# Mutational analysis of a minibinder against a Mesonia IPExxxVDY family protein

The target is an IPExxxVDY family protein from Mesonia.

Target sequence: MAVNKLVLDSLVEDDFTLIAIHCSAEVYKVVFNINKLLGLSLKREPTDVDYNYPEGLAFYELYKYYNQSEGCDYYIVSNKCKVKALHLQSNGSLFKNETKRITNLVPEFKNVDCFLKIENTNQVVITKELLQDINKIKEIVTAYQIEVTQIKSIENLIFS

Starting binder sequence: SMRARIPRILKIATFLLIKKMDKEGIENLSFVKALQMILEEALVQMKKRGVSPEHAEAFKKVSQKYVDLAKKNADKMSLAGVFESIADYFAQ

Folding the sequences together gives this model.
């Protein structure tokens, strides 16, 4: 019995729309304004998207909303996390060095602050008008659609 | 809960297998080999994503049961069915 890529593709269902967001505010403020603009109820998930780097765990805030009328899932996820690099001396806590660095959920898009991801079995089309409306949000510097095929680390955008 | 995390991790592992097949020019795998590769990658992903050693060990053990079943029963199994069964194991 053979398994080909078509069989495997059916298991991942990677048809989604991705919008990169550069913002001047915390992600929760962006979420609030996106909710208001689009009539959504994105809520912080109890489990962030986590990733174990050599220097420690990073947690990327994740917000989710299922729209029953459209049959689609909406996500906002942070692309940035501050990770404390703790350099403990072998003898304990003397001169504990704390180096903070920013990790990215999608490393090839370091400057993106968060992503809006839209999944569905019904097609939701992001129109130019929708992007224009998103770009009018005060806290959003710019927002644009990313072709999903351009993302090398796309597995990091699988949330469920 | 692990019941909620397992499907996501298996999806990530499946996607990574697809990428590997593309990179290496692999078009087909046996069911057993595909299942093995996905479950091995899922274990790697669990460790990267902060899953406890205890849960990772439990996943390894239940995964081996399904690999062993697949060696004799592949024609009666599906990847989706195995993934759901493994996730359900953690619902107990």
């Amino acid at each position: 019995m053979a398994v080909n890529k078509l069989v495997l593709d059916s298991l991942v269902e990677d048809d989604f729309t991705l919008i990169a967001i550069h913002c001047s505010a915390e992600v929760y403020k962006v979420v609030f304004n996106i909710n208001k603009l689009l009539g959504l109820s994105l809520k912080r998930e109890p489990t962030d998207v986590d990733y174990n780097y050599p220097e420690g765990l990073a947690f990327y805030e994740l917000y989710k909303y299922y729209n029953q009328s459209e049959g689609c899932d909406y996500y906002i996820v942070s692309n940035k996390c501050k990770v404390k690099a703790l350099h403990l001396q072998s003898n304990g806590s003397l001169f504990k060095n704390e180096t903070k660095r920013i990790t990215n959920l999608v490393p090839e898009f370091k400057n993106v602050d968060c992503f809006l991801k839209i999944e569905n079995t019904n097609q939701v089309v992001i129109t130019k008008e929708l992007l224009q409306d998103i770009n009018k949000i005060k806290e959003i510097v710019t927002a644009y659609q990313i072709e999903v095929t351009q993302i090398k680390s796309i597995e990091n955008l699988i949330f469920s | 809960s692990m019941r909620a995390r397992i499907p996501r991790i298996l999806k990530i592992a499946t996607f990574l297998l697809i990428k590997k097949m593309d990179k290496e020019g692999i078009e087909n795998l046996s069911f057993v080999k595909a299942l093995q590769m996905i479950l091995e990658e899922a274990l790697v992903q669990m460790k990267k994503r902060g899953v406890s050693p205890e849960h990772a060990e439990a996943f390894k053990k239940v995964s081996q049961k399904y690999v062993d079943l697949a060696k004799k029963n592949a024609d009666k199994m599906s990847l989706a069915g195995v993934f759901e069964s493994i996730a359900d194991y953690f619902a107990q």

All structures and outcomes below are computed predictions, not laboratory measurements.

## 1. Positions 15, 28 and 29

The starting binder, which is the first template, receives three mutations: F to Y at position 15, N to D at position 28 and L to V at position 29. F15, in helix 1, rests against target V12, I154, E155 and I158. In the following loop, N28 grazes target A2, V3 and N4, and L29 shares a backbone hydrogen bond with target V3.

It would seem that the combination leaves predicted affinity about where it was, and the template is retained. Y15 loses target I158, D28 lies closer to target A2 and N4, and V29 preserves the backbone bond. These modest changes may be individually neutral or may offset one another.

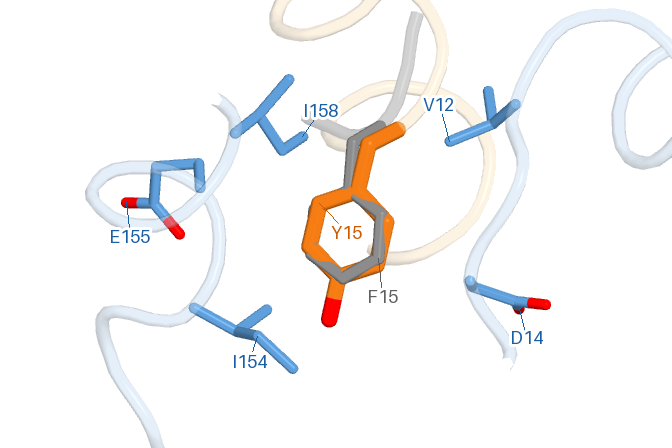
F to Y at position 15, with the old side chain in gray, the new one in orange and target V12, D14, I154, E155 and I158 in blue. Each close-up shows one of several predicted models, with close polar atoms joined by dashes; the text goes by what most predictions agree on, which may be fewer bonds.

## 2. Position 12

The mutation I to V at position 12 shortens a helix 1 side chain that lies against target E155 and I158.

For this mutant, binding is expected to hold, and the template stays. V12 reaches both partners, so the missing methyl group is probably dispensable. Elsewhere, binder K48 meets target Y51, and binder R49 switches its hydrogen bond from target N156 to Y51.

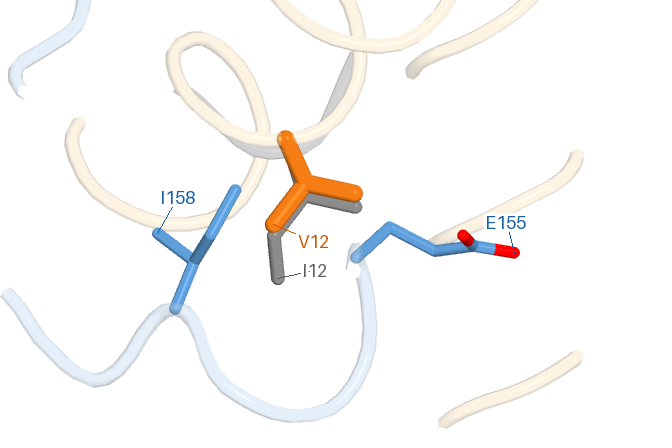
I to V at position 12, beside target E155 and I158.

## 3. Position 50

The mutation G to V at position 50 adds a side chain to a binder loop, where glycine makes only marginal contact with target N52 and L57.

The mutant shows improved predicted binding and becomes the template. V50 nestles against target D50, L57 and F59, and its backbone forms a hydrogen bond to target D50. Binder R49 now bonds to target Y51 instead of N156, while binder K47 loses its bond to target N52 and binder R8 its contact with target S160. The likely benefit is that valine covers a hydrophobic patch on the target's strands that glycine cannot fill.

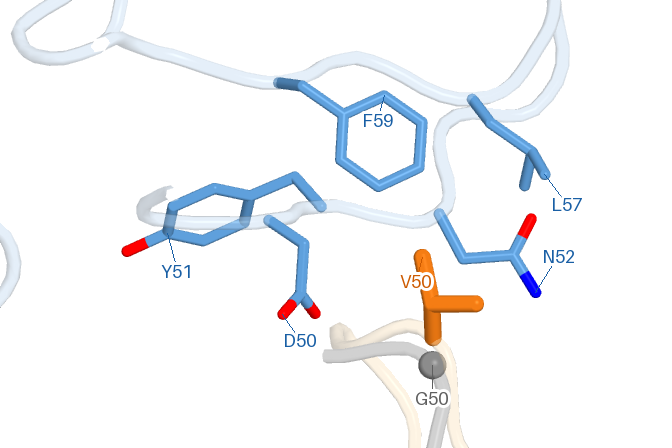
G to V at position 50, with target D50, Y51, N52, L57 and F59.

## 4. Position 28

Here N to D at position 28 is tested alone. The original loop asparagine only skims target A2, V3 and N4.

The predicted effect is neutral for binding, and the mutation is not adopted. As in mutant 1, D28 settles against target A2 and N4. The two side chains are similar in size, and neither the added charge nor the closer fit appears to count for much.

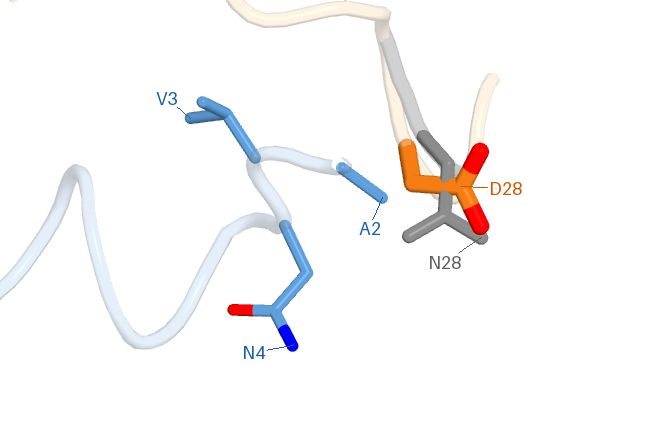
N to D at position 28, near target A2, V3 and N4.

## 5. Position 29

The mutation L to I at position 29 moves the side-chain branch point of the loop residue whose backbone pairs with that of target V3.

It would seem that this leaves predicted affinity far lower, and the mutant is discarded. No reliable bound arrangement emerges, so there are no new contacts to explain the loss. Branching next to the backbone is an insufficient explanation, since valine shares that feature and is tolerated in mutant 1.

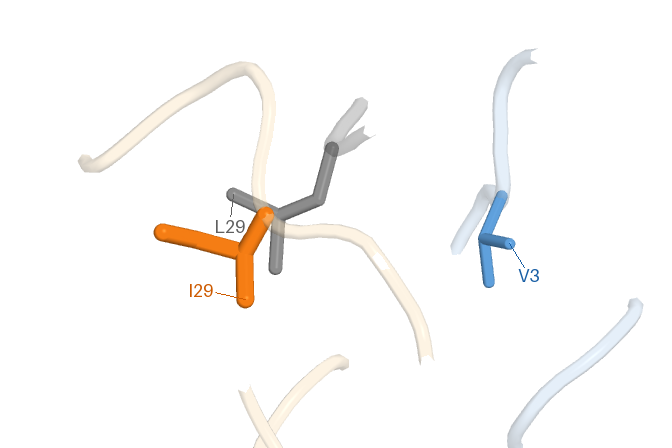
L to I at position 29, with the mutant overlaid on the template's pose beside target V3.

## 6. Positions 12, 27 and 75

This mutant combines I to Y at position 12, E to T at position 27 and D to L at position 75. I12 contacts target E155 and I158. The other two sit in loops, with E27 brushing target V3, N4 and K5, and D75 brushing target M1.

For this combination, binding is expected to fall sharply, and the template is retained. Y12 keeps target E155 but loses I158, T27 remains peripheral, and L75 finds no lasting partner. Binder L79 and F83 gain contacts with target V3 and L11, respectively. Tyrosine may be too bulky for its site, or leucine may be poorly suited to the loop, but their effects cannot be separated.

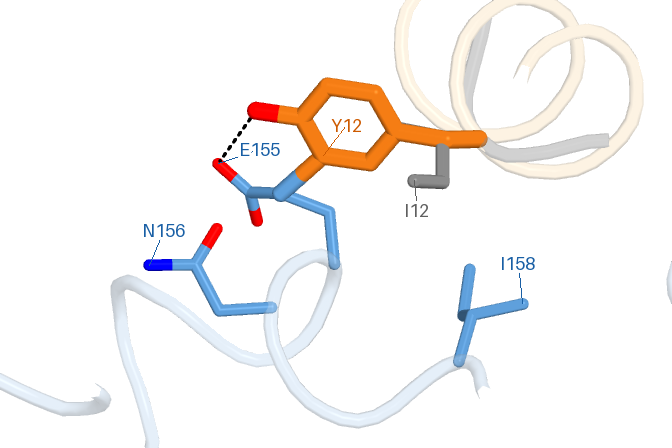
I to Y at position 12, with target E155, N156 and I158.

## 7. Position 29

The mutation L to F at position 29 places an aromatic ring on the loop residue that bonds, backbone to backbone, with target V3.

The mutant shows essentially unchanged predicted binding and is not carried forward. The bond persists, binder N28 draws closer to target A2 and N4, and binder M21 loses target L8. An interaction made through the backbone plausibly accommodates different side chains, although this leaves the isoleucine result unexplained.

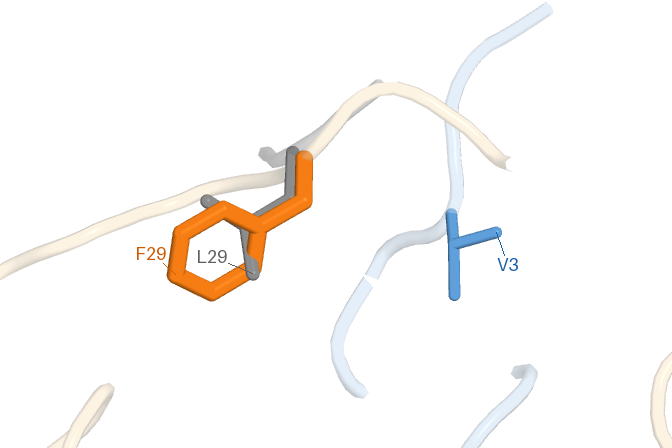
L to F at position 29, beside target V3.

## 8. Position 30

The mutation S to N at position 30 enlarges a polar loop residue that lightly touches target M1 and V3.

The computed effect on binding is neutral, so the template stands. N30 retains only a faint contact with target M1, while binder K11 gains a salt bridge to target E13. Position 30 is probably too peripheral for this exchange to matter.

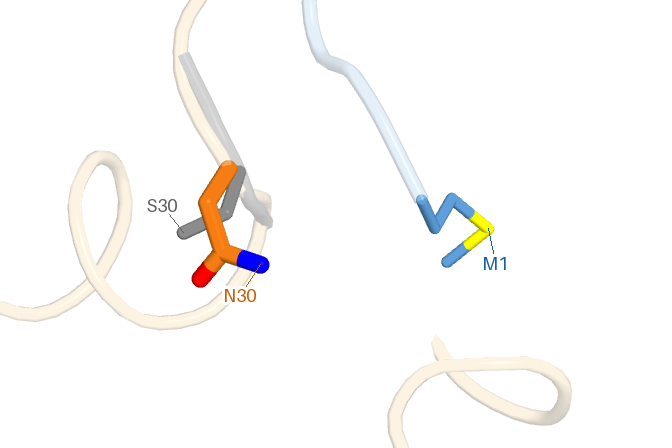
S to N at position 30, near target M1.

## 9. Position 15

The mutation F to D at position 15 replaces a helix 1 ring with a short acidic side chain. In the current template, F15 lies against target I154, E155 and I158.

It would seem that the mutation leaves predicted affinity much lower, and it is rejected. D15 scarcely reaches target V12, I154 and E155 and loses I158, although binder F83 gains contact with target L11. Aspartate probably places a negative charge unfavorably close to target E155 and its hydrophobic neighbors, and may also destabilize the helix.

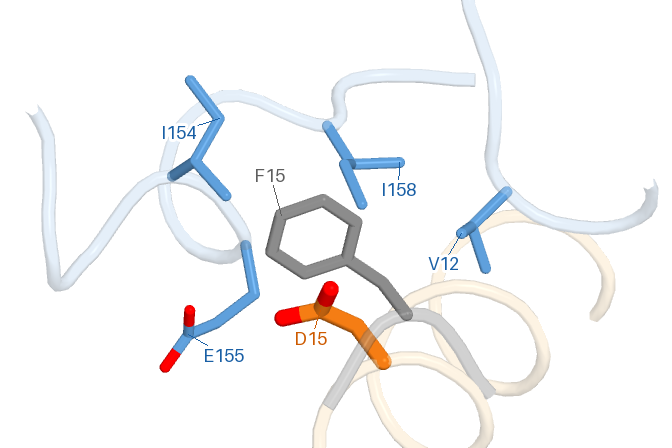
F to D at position 15, with target V12, I154, E155 and I158.

## 10. Position 17

The mutation L to I at position 17 reshapes a helix 1 residue that leans on target L8.

For this mutant, binding is expected to stay about level, and the template is unchanged. I17 makes only glancing contact with target L8. The looser fit may be tolerated because neighboring binder residues, including I18, also cover that leucine.

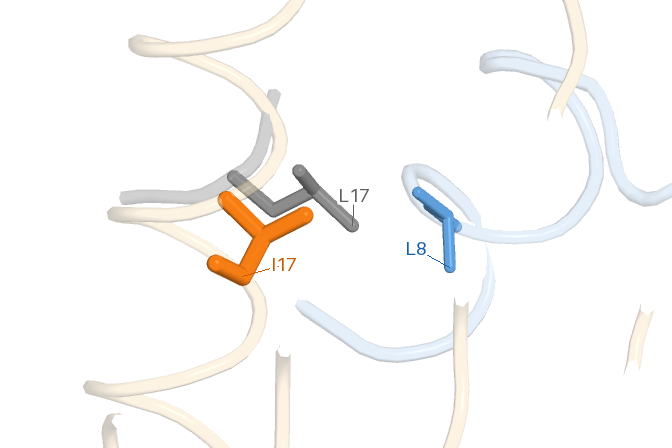
L to I at position 17, beside target L8.

## 11. Positions 8, 14 and 29

This mutant carries R to N at position 8, T to V at position 14 and L to F at position 29. In helix 1, R8 contacts target F159, and T14 faces target L8, L11 and V12. L29 makes the backbone bond to target V3.

The mutant shows stronger predicted binding, and all three mutations enter the template. N8 hydrogen-bonds to the backbone of target I158 and F159, while V14 and F29 keep their predecessors' partners. Binder K11 gains a hydrogen bond to target S160, and the shifts at binder N28 and M21 seen in mutant 7 recur.

A short amide may suit the backbone at the target's C-terminus, and valine may match its hydrophobic surroundings better than threonine. F29 alone is neutral, which points toward the helix 1 mutations, but neither is isolated.

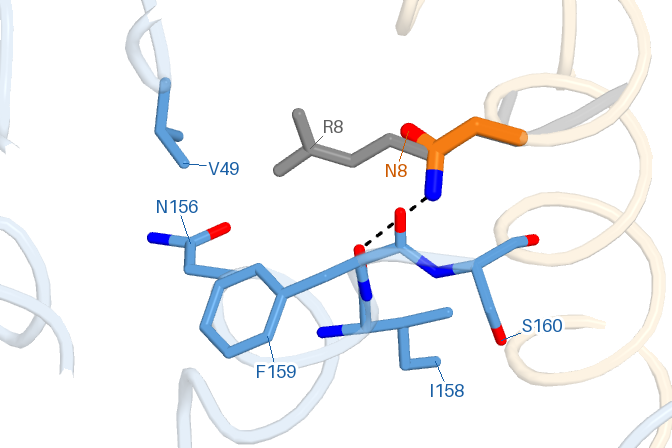
R to N at position 8, with target V49, N156, I158, F159 and S160.

## 12. Positions 21, 75 and 83

The mutations are M to R at position 21, D to N at position 75 and F to L at position 83. M21, in helix 1, rests on target K5. Loop residue D75 grazes target M1, and F83, in helix 4, grazes target L11.

The predicted effect is unfavorable for binding, and the template is kept. R21 forms a salt bridge with target D9 but brings its positive charge close to target K5. The salt bridge from binder D22 to that lysine disappears, as do the bond from binder K11 to target S160 and the contact of binder V14 with target L8. New packing elsewhere does not appear to compensate. Since N75 and L83 remain marginal, repulsion at position 21 is a plausible, though unisolated, cause.

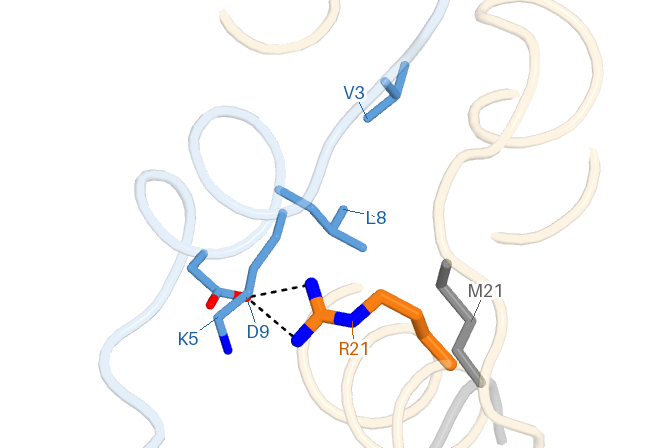
M to R at position 21, with target V3, K5, L8 and D9.

## 13. Position 15

The mutation F to Q at position 15 puts a neutral amide in place of the ring, which in this template touches target D14, I154, E155 and I158.

It would seem that glutamine leaves predicted affinity higher, and the mutant becomes the template. Q15 still lies against target I154, E155 and I158. Binder R49 gains a hydrogen bond to the backbone of target D50, while binder K11 and V50 lose contact with target V12 and L57, respectively. Unlike aspartate, glutamine is uncharged, favors helices and is long enough to span this partly polar surface. The contacts do not clearly explain its advantage over phenylalanine.

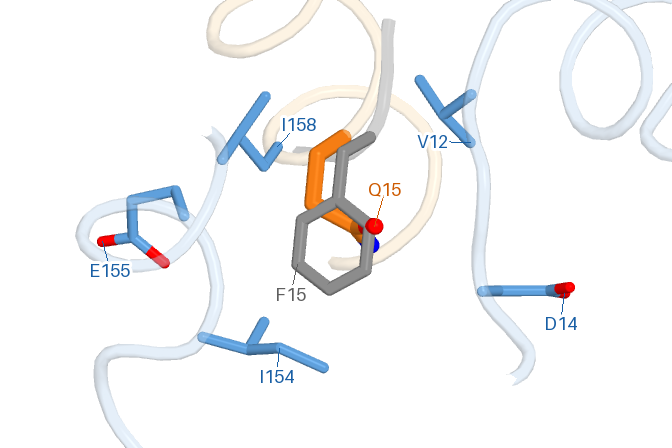
F to Q at position 15, with target V12, D14, I154, E155 and I158.

## 14. Position 15

The mutation Q to T at position 15 shortens the side chain that spans target I154, E155 and I158.

For threonine, binding is expected to hold, and Q15 stays in the template. T15 retains only target I158. Binder K11 shifts from target I158 to V12, and binder F83 meets target L11. This tolerance of a small neutral residue suggests that the aspartate penalty owes more to charge than to size.

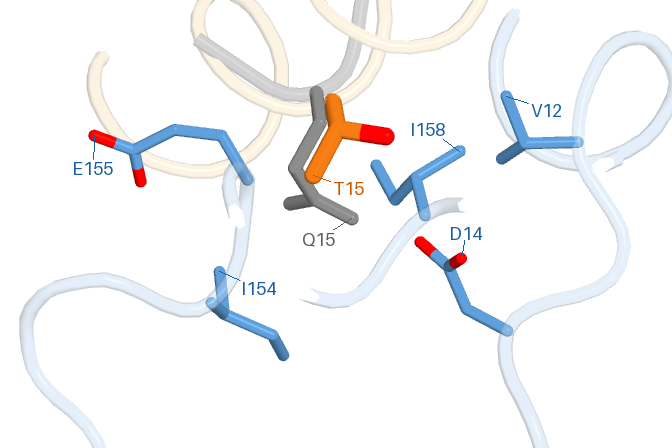
Q to T at position 15, near target V12, D14, I154, E155 and I158.

## 15. Position 14

The mutation V to A at position 14 trims a helix 1 residue seated among target L8, L11 and V12.

The mutant shows about the same predicted binding, and V14 is retained. A14 only just reaches target V12, but binder Q15, M21 and F83 gain contacts with target V12, N4 and L11, respectively. These adjustments, together with alanine's preference for helices, may offset the lost packing.

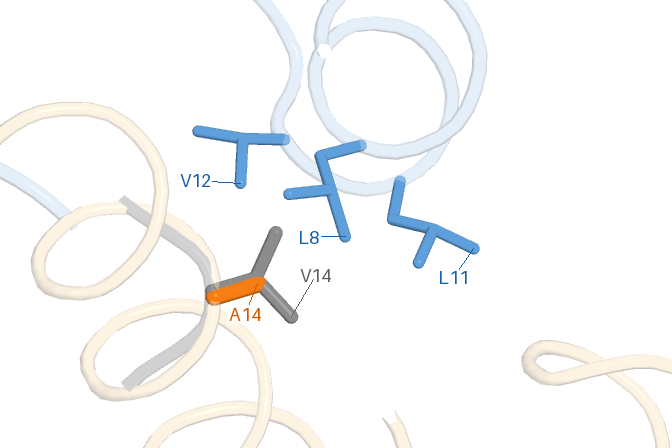
V to A at position 14, with target L8, L11 and V12.

## 16. Position 47

The mutation K to T at position 47 removes a positive charge from helix 2, where the lysine has only slight contact with target N52.

The modelled effect is neutral for binding, and the template stands. T47 is similarly marginal to target N52, so this side chain probably contributes little to the interface.

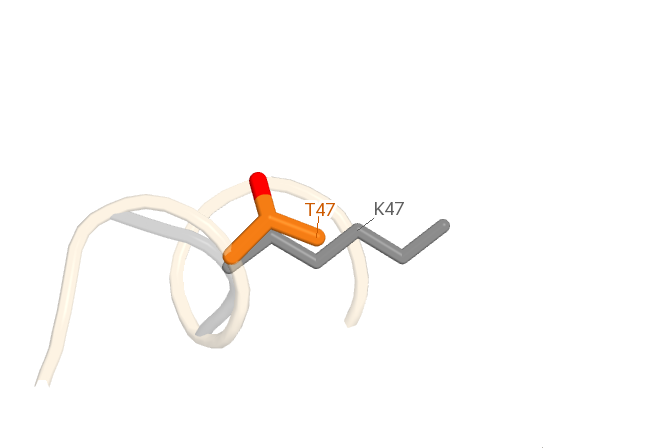
K to T at position 47, with no target residue near enough to be shown.

## Final design and interface preferences

The best design is mutant 13, which is predicted to bind far better than the starting binder. It carries R to N at position 8, T to V at position 14, F to Q at position 15, L to F at position 29 and G to V at position 50.

Final binder sequence: SMRARIPNILKIAVQLLIKKMDKEGIENFSFVKALQMILEEALVQMKKRVVSPEHAEAFKKVSQKYVDLAKKNADKMSLAGVFESIADYFAQ

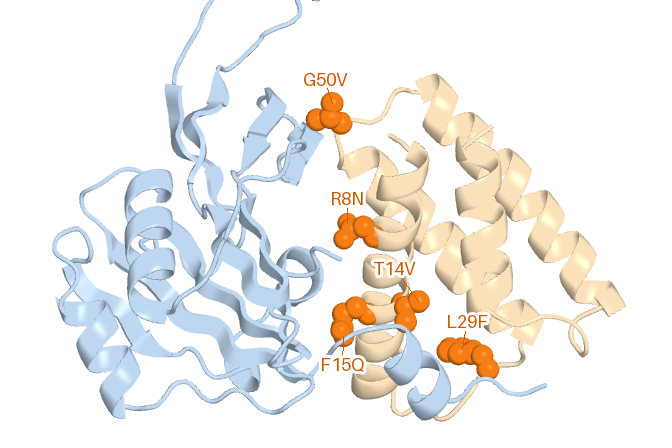
The final complex, with the target in pale blue, the binder in pale orange and side chains that differ from the start as orange spheres.

The predictions favor a binder whose first helix engages both ends of the target chain. Hydrophobic side chains at binder positions 14, 17 and 18 cover target L8, L11 and V12, although alanine is tolerated at 14. Toward the target's C-terminus, the favored arrangement has isoleucine or valine at position 12, an uncharged polar residue such as glutamine or threonine at 15, and possibly a backbone-bonding amide at 8. Binder R5, K19 and D22, which are never mutated, form salt bridges with target D50, E155 and K5, respectively.

Outside helix 1, the predictions favor a hydrophobic residue such as valine at position 50, against target F59, while binder K48 and R49 hydrogen-bond to the target's strand. The backbones of binder residues 29 and 31 hold target V3 and M1, with leucine or phenylalanine acceptable at 29. The predictions argue most clearly against aspartate at 15 and isoleucine at 29 and, on the weaker evidence of combined mutations, against a bulky ring at 12 or a positive charge at 21 beside target K5.